The target is a biotin/lipoyl-binding carrier protein.

Target sequence: MAEDVVAPMLGKVLRLAAEPGARVKEDETLLVMEAMKMEIQVVAPRDGTLTAFRVAPGDAVDAGDVIAVLD

Starting nanobody, numbered sequentially rather than by an antibody scheme: EVQLVESGGGVVQPGGSLRLSCAASGFTFHKSSMYWYRQAAGIERELIAAIQRNGKADYVDSVKGRFTISRDNSENTMYLQMNSLRAEDTGLYYCATFARDRGGNYQTYWGQGTLVTVSS

Predicted structure:
Amino acid sequence: MAEDVVAPMLGKVLRLAAEPGARVKEDETLLVMEAMKMEIQVVAPRDGTLTAFRVAPGDAVDAGDVIAVLD
Amino acid sequence: EVQLVESGGGVVQPGGSLRLSCAASGFTFHKSSMYWYRQAAGIERELIAAIQRNGKADYVDSVKGRFTISRDNSENTMYLQMNSLRAEDTGLYYCATFARDRGGNYQTYWGQGTLVTVSS
């Protein structure tokens, strides 16, 4: 069942750290974002297939915004 | 339901140390990232340290090397060890997490804060 991965806070996407279509493990970093001059890693909540990112480097995000989809 | 309770604040001289604790309940602690914020009078809360569910820690430059965030998943508790305290570290310190409530909605949860005063 598909699961949305969401941003934990207001920030800006710095870089993607996984490839769409790849299998990822729980706690594997999916992307890195900047919040208040701190880099925050957003990690996979479980094992699964990263089917898509919904954001790109440079994008602003708010808490709860969907940033990736895990299947 | 989600509760975060900070403790360990107090008055300390410059150069001193304090250890803050954040006791958590009502959510799956070991699957959540945890955060420390601080708020000086008249200023917005600022994020100062973060700890990921896997234990990786990140800090703002102003506290790097002086503060250490940690977690104990068996005690559902996050800590902030603060060394080499300075007057500009004075403020209310809040722990926070971003978690899903029972209704499935994400939101940020905050503790009530613990006061740290660094005064000569």

All structures and outcomes here are computed predictions, and none has been tested experimentally.

## Design 1: position 35

The first edit changes the binder's tyrosine 35 to glycine, in CDR1, where the ring rests against the target's Met9. The design comes out far behind the start in the prediction. It has no reliable placement on the target, so there are no new contacts to read. Removing the side chain probably leaves Met9 without a surface to lie on.

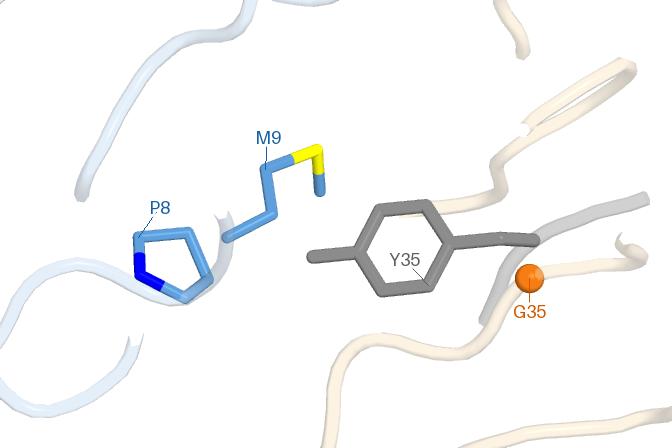
Tyrosine 35 to glycine, with the old side chain in gray, the new residue in orange and the target's Pro8 and Met9 in blue. The close-ups each come from a single predicted structure, whose polar contacts are dashed; some don't hold up in repeat predictions, and the text doesn't count them.

## Design 2: position 53

In CDR2, Arg53 forms salt bridges with the target's Glu26 and Asp27 and lies against Val43 and Pro45. Changing arginine 53 to tyrosine ranks lower, so the start remains the current lead. The modelled complex is again uncertain, but a neutral ring cannot supply the positive charge that two neighboring carboxylates presumably call for.

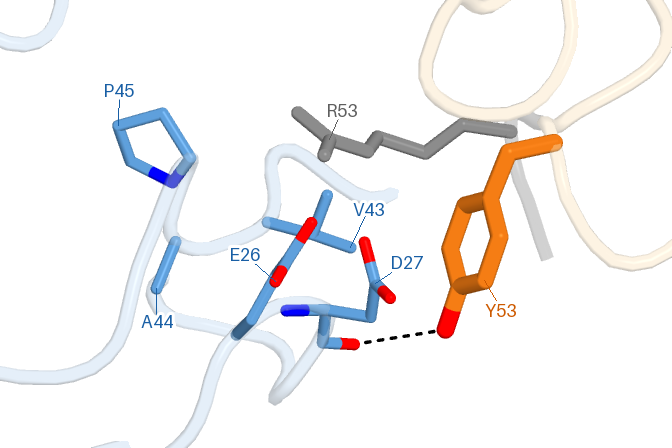
Arginine 53 to tyrosine, beside the target's Glu26, Asp27, Val43 and Pro45.

## Design 3: positions 58 and 106

Two edits come together: aspartate 58 to serine in CDR2 and tyrosine 106 to tryptophan in CDR3. Asp58 only grazes the target's Met38 and Glu39, while Tyr106 leans on its Val6. The calculation favors the pair, and both are carried forward.

Ser58 sits against Met38 and hydrogen bonds to the Glu39 backbone, and Trp106 reaches the target's Gly64 as well as Val6. Removing a negative charge near Glu39 may help, as may the larger ring, but their effects cannot be separated.

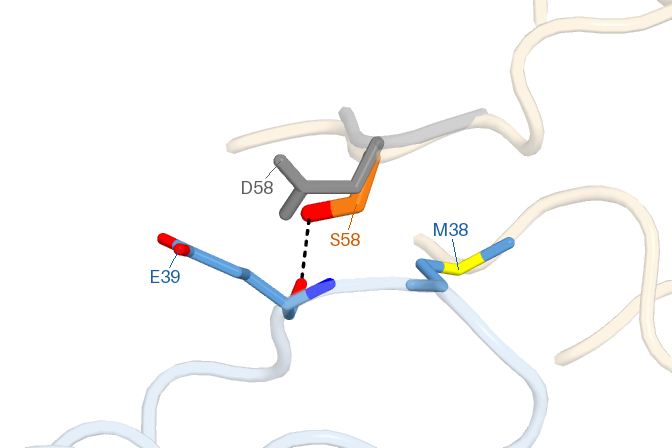
Aspartate 58 to serine, next to the target's Met38 and Glu39.

## Design 4: position 52

This design changes glutamine 52 to isoleucine in CDR2. In the current lead, the glutamine makes only glancing contact with the target's Ile40 and Gln41. The design ranks far higher and becomes the current lead.

Ile52 settles against the target's Val43, although Trp106 loses its contact with Gly64. A branched hydrocarbon probably suits the valine on this strand better than a loosely engaged amide, which is costly to take out of water.

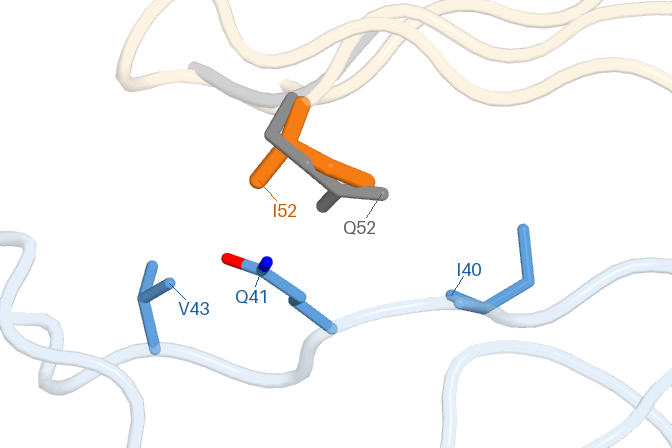
Glutamine 52 to isoleucine, with the target's Ile40, Gln41 and Val43.

## Design 5: position 98

Phe98 in CDR3 covers the target's loop residues Pro8, Ala63 and Gly64. The edit, phenylalanine 98 to isoleucine, is strongly disfavored by the calculation. Ile98 keeps Pro8 and Ala63 but misses Gly64, which the binder's Trp106 now touches instead. These small residues likely offer a shallow surface that a flat ring covers better than a short, branched chain.

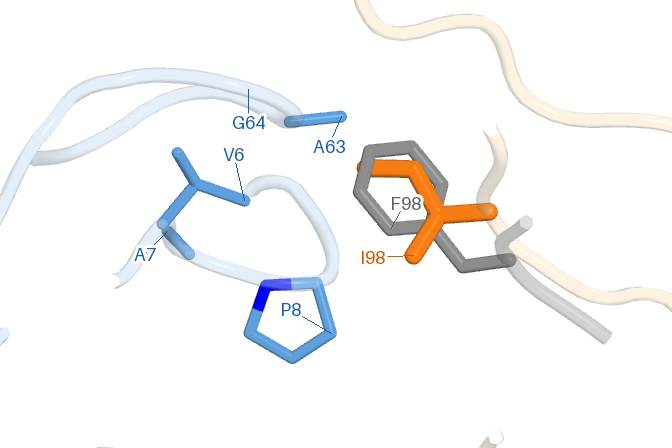
Phenylalanine 98 to isoleucine, facing the target's Pro8, Ala63 and Gly64.

## Design 6: position 98

The same ring over Pro8, Ala63 and Gly64 is replaced again, this time by changing phenylalanine 98 to methionine. The design comes out behind the current lead. Met98 also holds only Pro8 and Ala63, and the binder's Asn54 loses a hydrogen bond to the backbone of the target's Asp27. Hydrophobicity alone seems insufficient without the ring's breadth and rigidity.

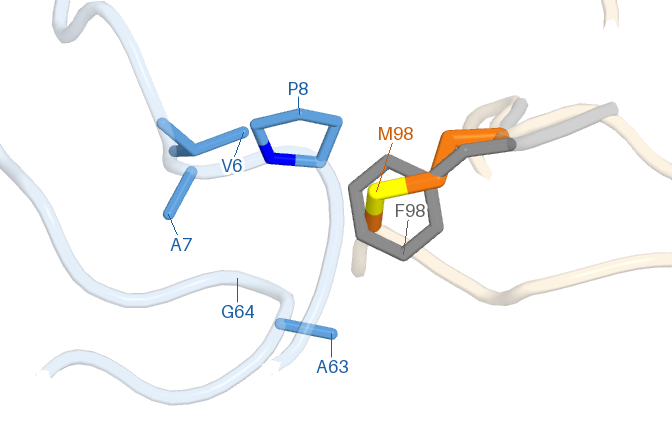
Phenylalanine 98 to methionine, near the target's Pro8, Ala63 and Gly64.

## Design 7: positions 35 and 58

Here the edits are tyrosine 35 to histidine and serine 58 to threonine. Tyr35 lies on the target's Met9, and Ser58 hydrogen bonds to the backbone of its Glu39. Together the edits rank far lower.

His35 still touches Met9, and Thr58 keeps the hydrogen bond while adding packing against the target's Met38 and Glu39. The binder's Asn54 loses its bond to the Asp27 backbone. These contacts hardly explain so large a drop; the smaller, more polar histidine may suit methionine poorly, but either edit could be responsible.

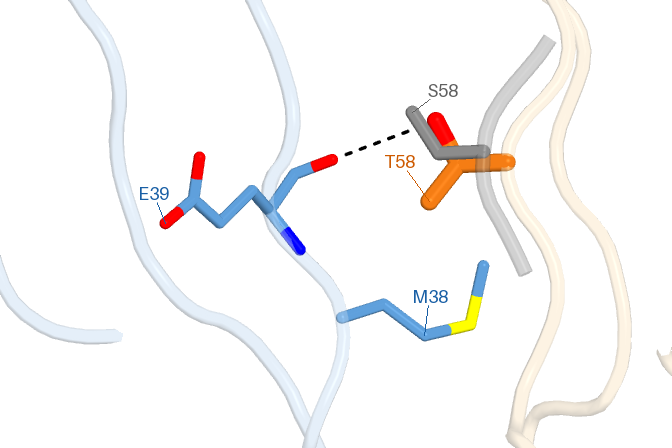
Serine 58 to threonine, alongside the target's Met38 and Glu39.

## Design 8: positions 54 and 105

This design pairs asparagine 54 to serine with asparagine 105 to glutamine. Asn54 rests on the target's Asp27 and bonds to its backbone, whereas Asn105 in CDR3 has no consistent partner. The pair falls far behind in the prediction.

Ser54 still touches Asp27 but lacks the hydrogen bond, and Gln105 finds no lasting contact. Serine may be too short to make the bond, though an effect of Gln105 on its own loop cannot be excluded.

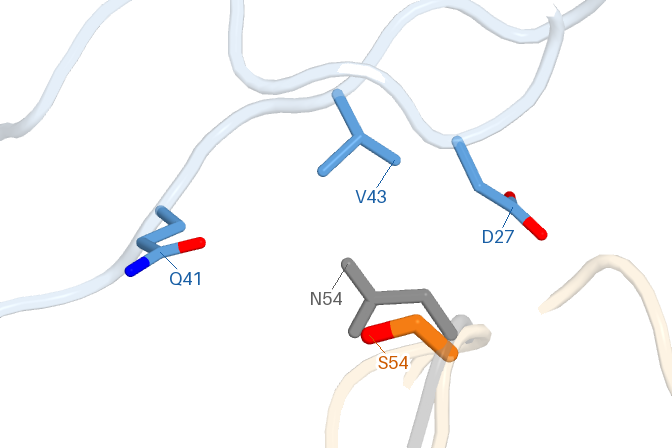
Asparagine 54 to serine, with the target's Asp27, Gln41 and Val43.

## Design 9: position 53

In the current lead, Arg53 pairs with the target's Glu26 and Asp27, lies along Val43 and Pro45, and hydrogen bonds to the Pro45 backbone. Changing arginine 53 to lysine ranks far lower.

Lys53 keeps both salt bridges and touches Pro45, but loses Val43 and the backbone bond. Neighboring Asn54 also loses its bond to Asp27. Charge appears to be only part of the job, since arginine's broad guanidinium can serve more partners at once than lysine's amine.

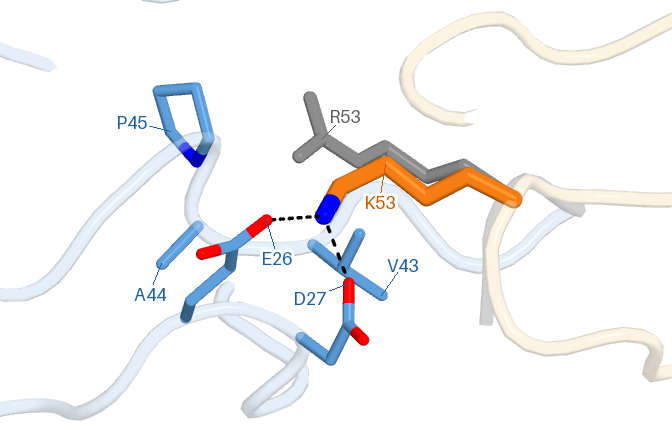
Arginine 53 to lysine, among the target's Glu26, Asp27, Val43 and Pro45.

## Design 10: positions 59 and 98

The edits are tyrosine 59 to valine, at a CDR2 position that just brushes the target's Met38, and phenylalanine 98 to histidine, over its Pro8, Ala63 and Gly64. The calculation disfavors this design by a wide margin.

Val59 stays at the fringe of Met38. His98 touches Pro8 and bonds to its backbone, but leaves Ala63 and Gly64 to the binder's Trp106. A new hydrogen bond may not repay lost nonpolar packing, although this design alone cannot apportion the loss.

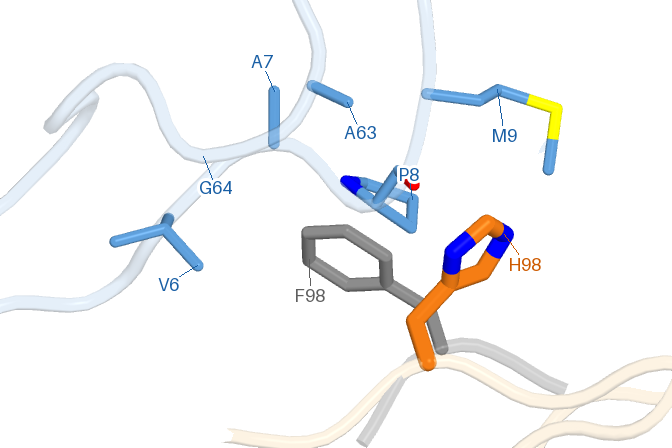
Phenylalanine 98 to histidine, by the target's Pro8, Ala63 and Gly64.

## Design 11: positions 31 and 98

Lysine 31 to tyrosine, in CDR1, is combined with phenylalanine 98 to tyrosine. Lys31 scarcely reaches the target's Glu26, while Phe98 spans its Pro8, Ala63 and Gly64. The result comes out far behind, with no dependable model of the complex. The added hydroxyl at 98 may fit poorly on a nonpolar patch, or the change at 31 may remove useful charge near Glu26.

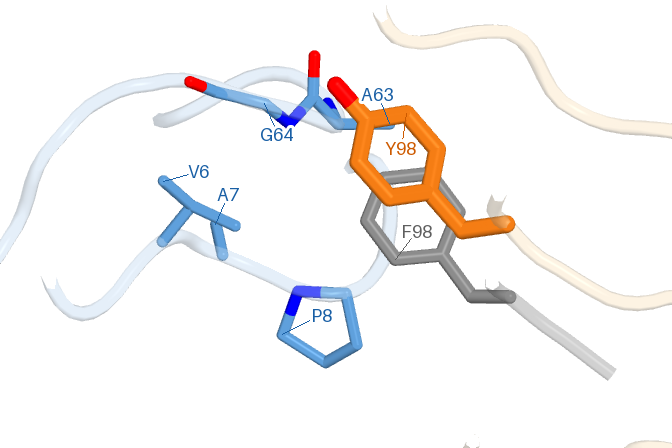
Phenylalanine 98 to tyrosine, with the target's Pro8, Ala63 and Gly64.

## Design 12: position 53

Next is arginine 53 to asparagine, replacing the side chain that links the target's Glu26 and Asp27 with Val43 and Pro45. It ranks far below the current lead. Asn53 manages only a hydrogen bond to Asp27, and the binder's Asn54 loses its hold on that residue. A short, neutral amide apparently has neither the reach nor the charge for this site.

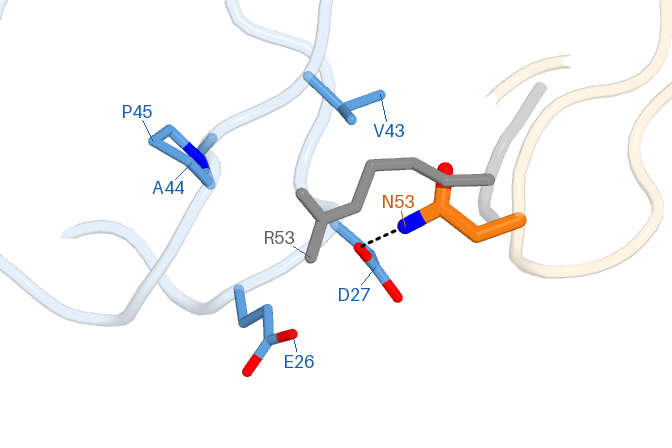
Arginine 53 to asparagine, near the target's Glu26, Asp27, Val43 and Pro45.

## Design 13: position 53

Changing arginine 53 to methionine puts a long, uncharged chain in place of the one salt-bridged to the target's Glu26 and Asp27. This is heavily disfavored by the calculation. Met53 touches both acids, Val43 and Pro45, but makes neither the salt bridges nor the backbone bond. Taken with lysine, this suggests that the site needs charge, hydrogen bonding and packing together.

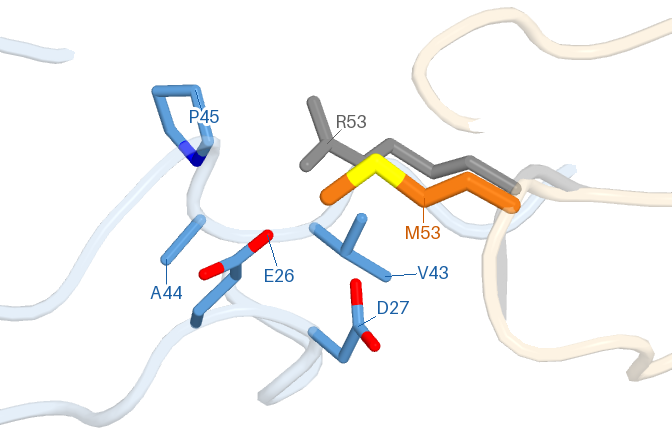
Arginine 53 to methionine, beside the target's Glu26, Asp27, Val43 and Pro45.

## Design 14: position 56

Lys56 in CDR2 lies against the target's Gln41, and the edit is lysine 56 to valine. The design comes out ahead in the prediction and becomes the current lead. Val56 touches the same glutamine, so the contacts do not explain the gain. Possibly a compact side chain gives up less freedom than lysine in making that contact.

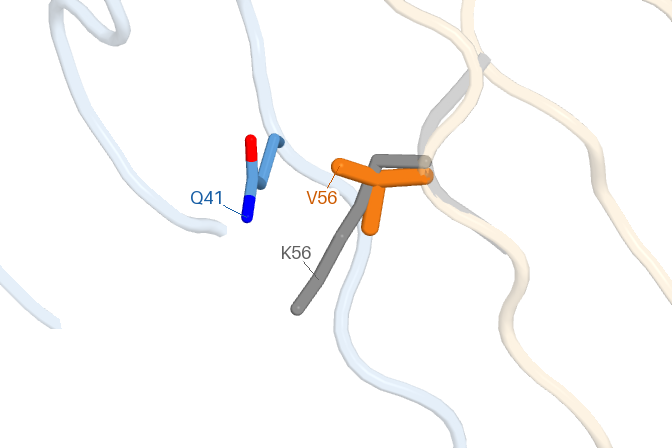
Lysine 56 to valine, next to the target's Gln41.

## Design 15: position 98

With Val56 in place, phenylalanine 98 to isoleucine is tried again over the target's Pro8, Ala63 and Gly64. It ranks lower than the current lead. As before, Ile98 keeps Pro8 and Ala63 while Trp106 picks up Gly64, and now Val56 also parts from the target's Gln41. The repeat supports the idea that this patch prefers a flat, nonpolar ring.

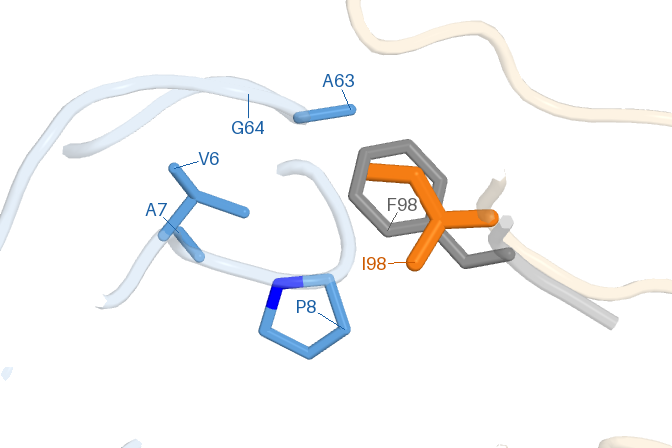
Phenylalanine 98 to isoleucine, shown with the target's Pro8, Ala63 and Gly64.

## Design 16: position 53

Arginine 53 to lysine also returns, where the arginine still engages the target's Glu26, Asp27, Val43 and Pro45. The design lands far behind in the prediction.

Lys53 keeps the salt bridges and Val43 but loses Pro45 entirely. Elsewhere in the binder, Lys31 gains a salt bridge to Glu26 and Val56 loses Gln41. Both lysine designs lack the bond to the Pro45 backbone, which may be part of what sets arginine apart.

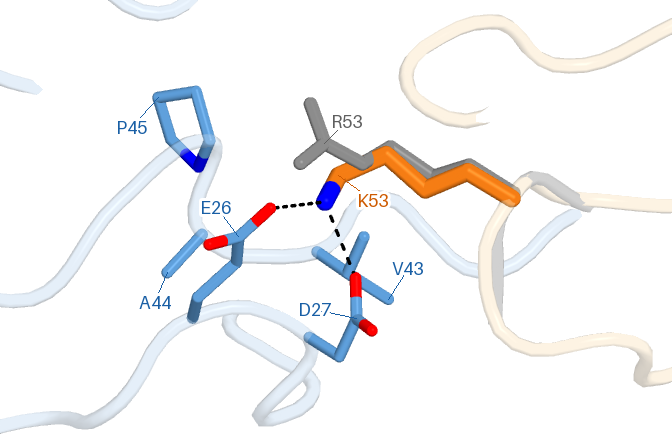
Arginine 53 to lysine, shown with the target's Glu26, Asp27, Val43 and Pro45.

## Design 17: positions 35 and 56

This design changes tyrosine 35 to isoleucine and valine 56 to asparagine, at residues touching the target's Met9 and Gln41 respectively. The calculation strongly disfavors it.

Ile35 still meets Met9, Asn56 only skims Gln41, and the binder's Ile52 shifts from the target's Val43 to Gln41. Losing an aromatic partner for methionine and disturbing the CDR2 packing are both plausible causes.

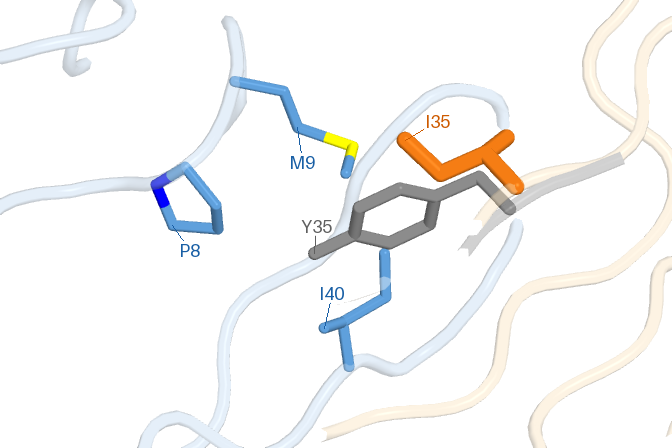
Tyrosine 35 to isoleucine, with the target's Pro8, Met9 and Ile40.

## Design 18: position 59

Tyrosine 59 to valine is now made alone, at the residue that brushes the target's Met38. It ranks about level with the current lead and is not kept. Val59 is just as marginal a contact, and the binder's Ser58 loses its bond to the Glu39 backbone at no evident cost. This tolerance points to His98 as the likelier cause of the drop in design 10.

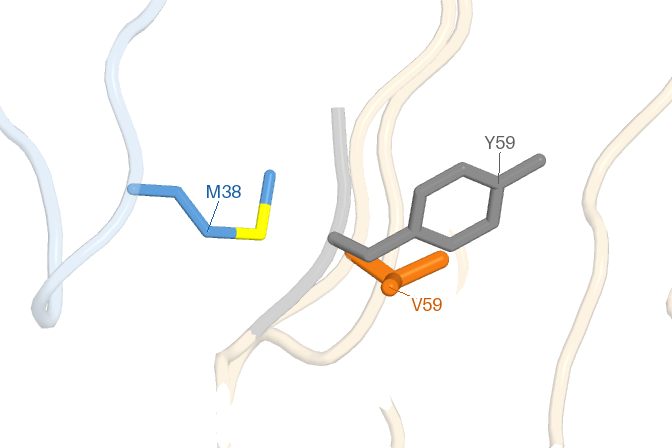
Tyrosine 59 to valine, near the target's Met38.

## Design 19: positions 58 and 98

Serine 58 to glycine comes with phenylalanine 98 to methionine. Ser58 bonds to the backbone of the target's Glu39, and Phe98 covers its Pro8, Ala63 and Gly64. The design ranks far lower and cannot be placed reliably on the target. Met98 is disfavored on its own in design 6, and glycine may add to the loss by loosening CDR2.

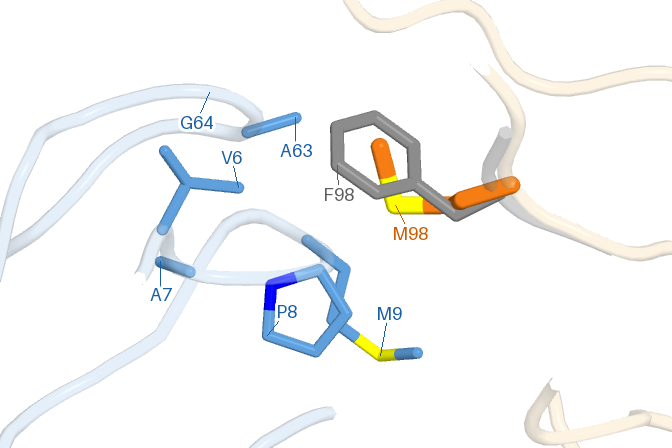
Phenylalanine 98 to methionine, with the variant laid onto the earlier design's pose beside the target's Pro8, Ala63 and Gly64.

## What the predictions favor

The best overall is design 14, which ranks far above the start and has a confidently predicted interface. It carries glutamine 52 to isoleucine, lysine 56 to valine, aspartate 58 to serine and tyrosine 106 to tryptophan.

Final sequence: EVQLVESGGGVVQPGGSLRLSCAASGFTFHKSSMYWYRQAAGIERELIAAIIRNGVASYVDSVKGRFTISRDNSENTMYLQMNSLRAEDTGLYYCATFARDRGGNWQTYWGQGTLVTVSS

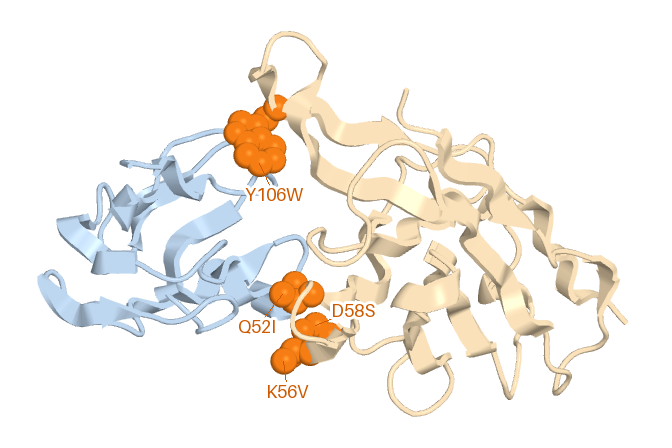
The whole final complex, with the target in pale blue, the binder in pale orange and the side chains that differ from the start as orange spheres.

The predictions most clearly favor arginine at binder position 53, where it pairs with the target's Glu26 and Asp27, lies on Val43 and Pro45, and bonds to the Pro45 backbone. They also favor phenylalanine at 98, over the target's Pro8, Ala63 and Gly64, and tyrosine at 35, against Met9, although only glycine is tried there in isolation.

Along the target's strand from Met38 to Val43, compact side chains do well: nonpolar Ile52 against Val43, Val56 against Gln41, and neutral Ser58 beside Glu39. The gain with Ser58 is shared with Trp106, which rests on the target's Val6. The binder's Asn54 seems worth keeping, since in the final model it touches Asp27 and hydrogen bonds to Gln41. Framework residues Tyr37, Leu47 and Val60 together give the target's Met9, Met36 and Met38 a hydrophobic surface, but are never varied, while position 59 tolerates valine.

The edits to avoid, on these predictions, are those that keep only the charge or only the bulk of Arg53, trade Phe98 for an aliphatic or more polar side chain, or strip the ring from Tyr35.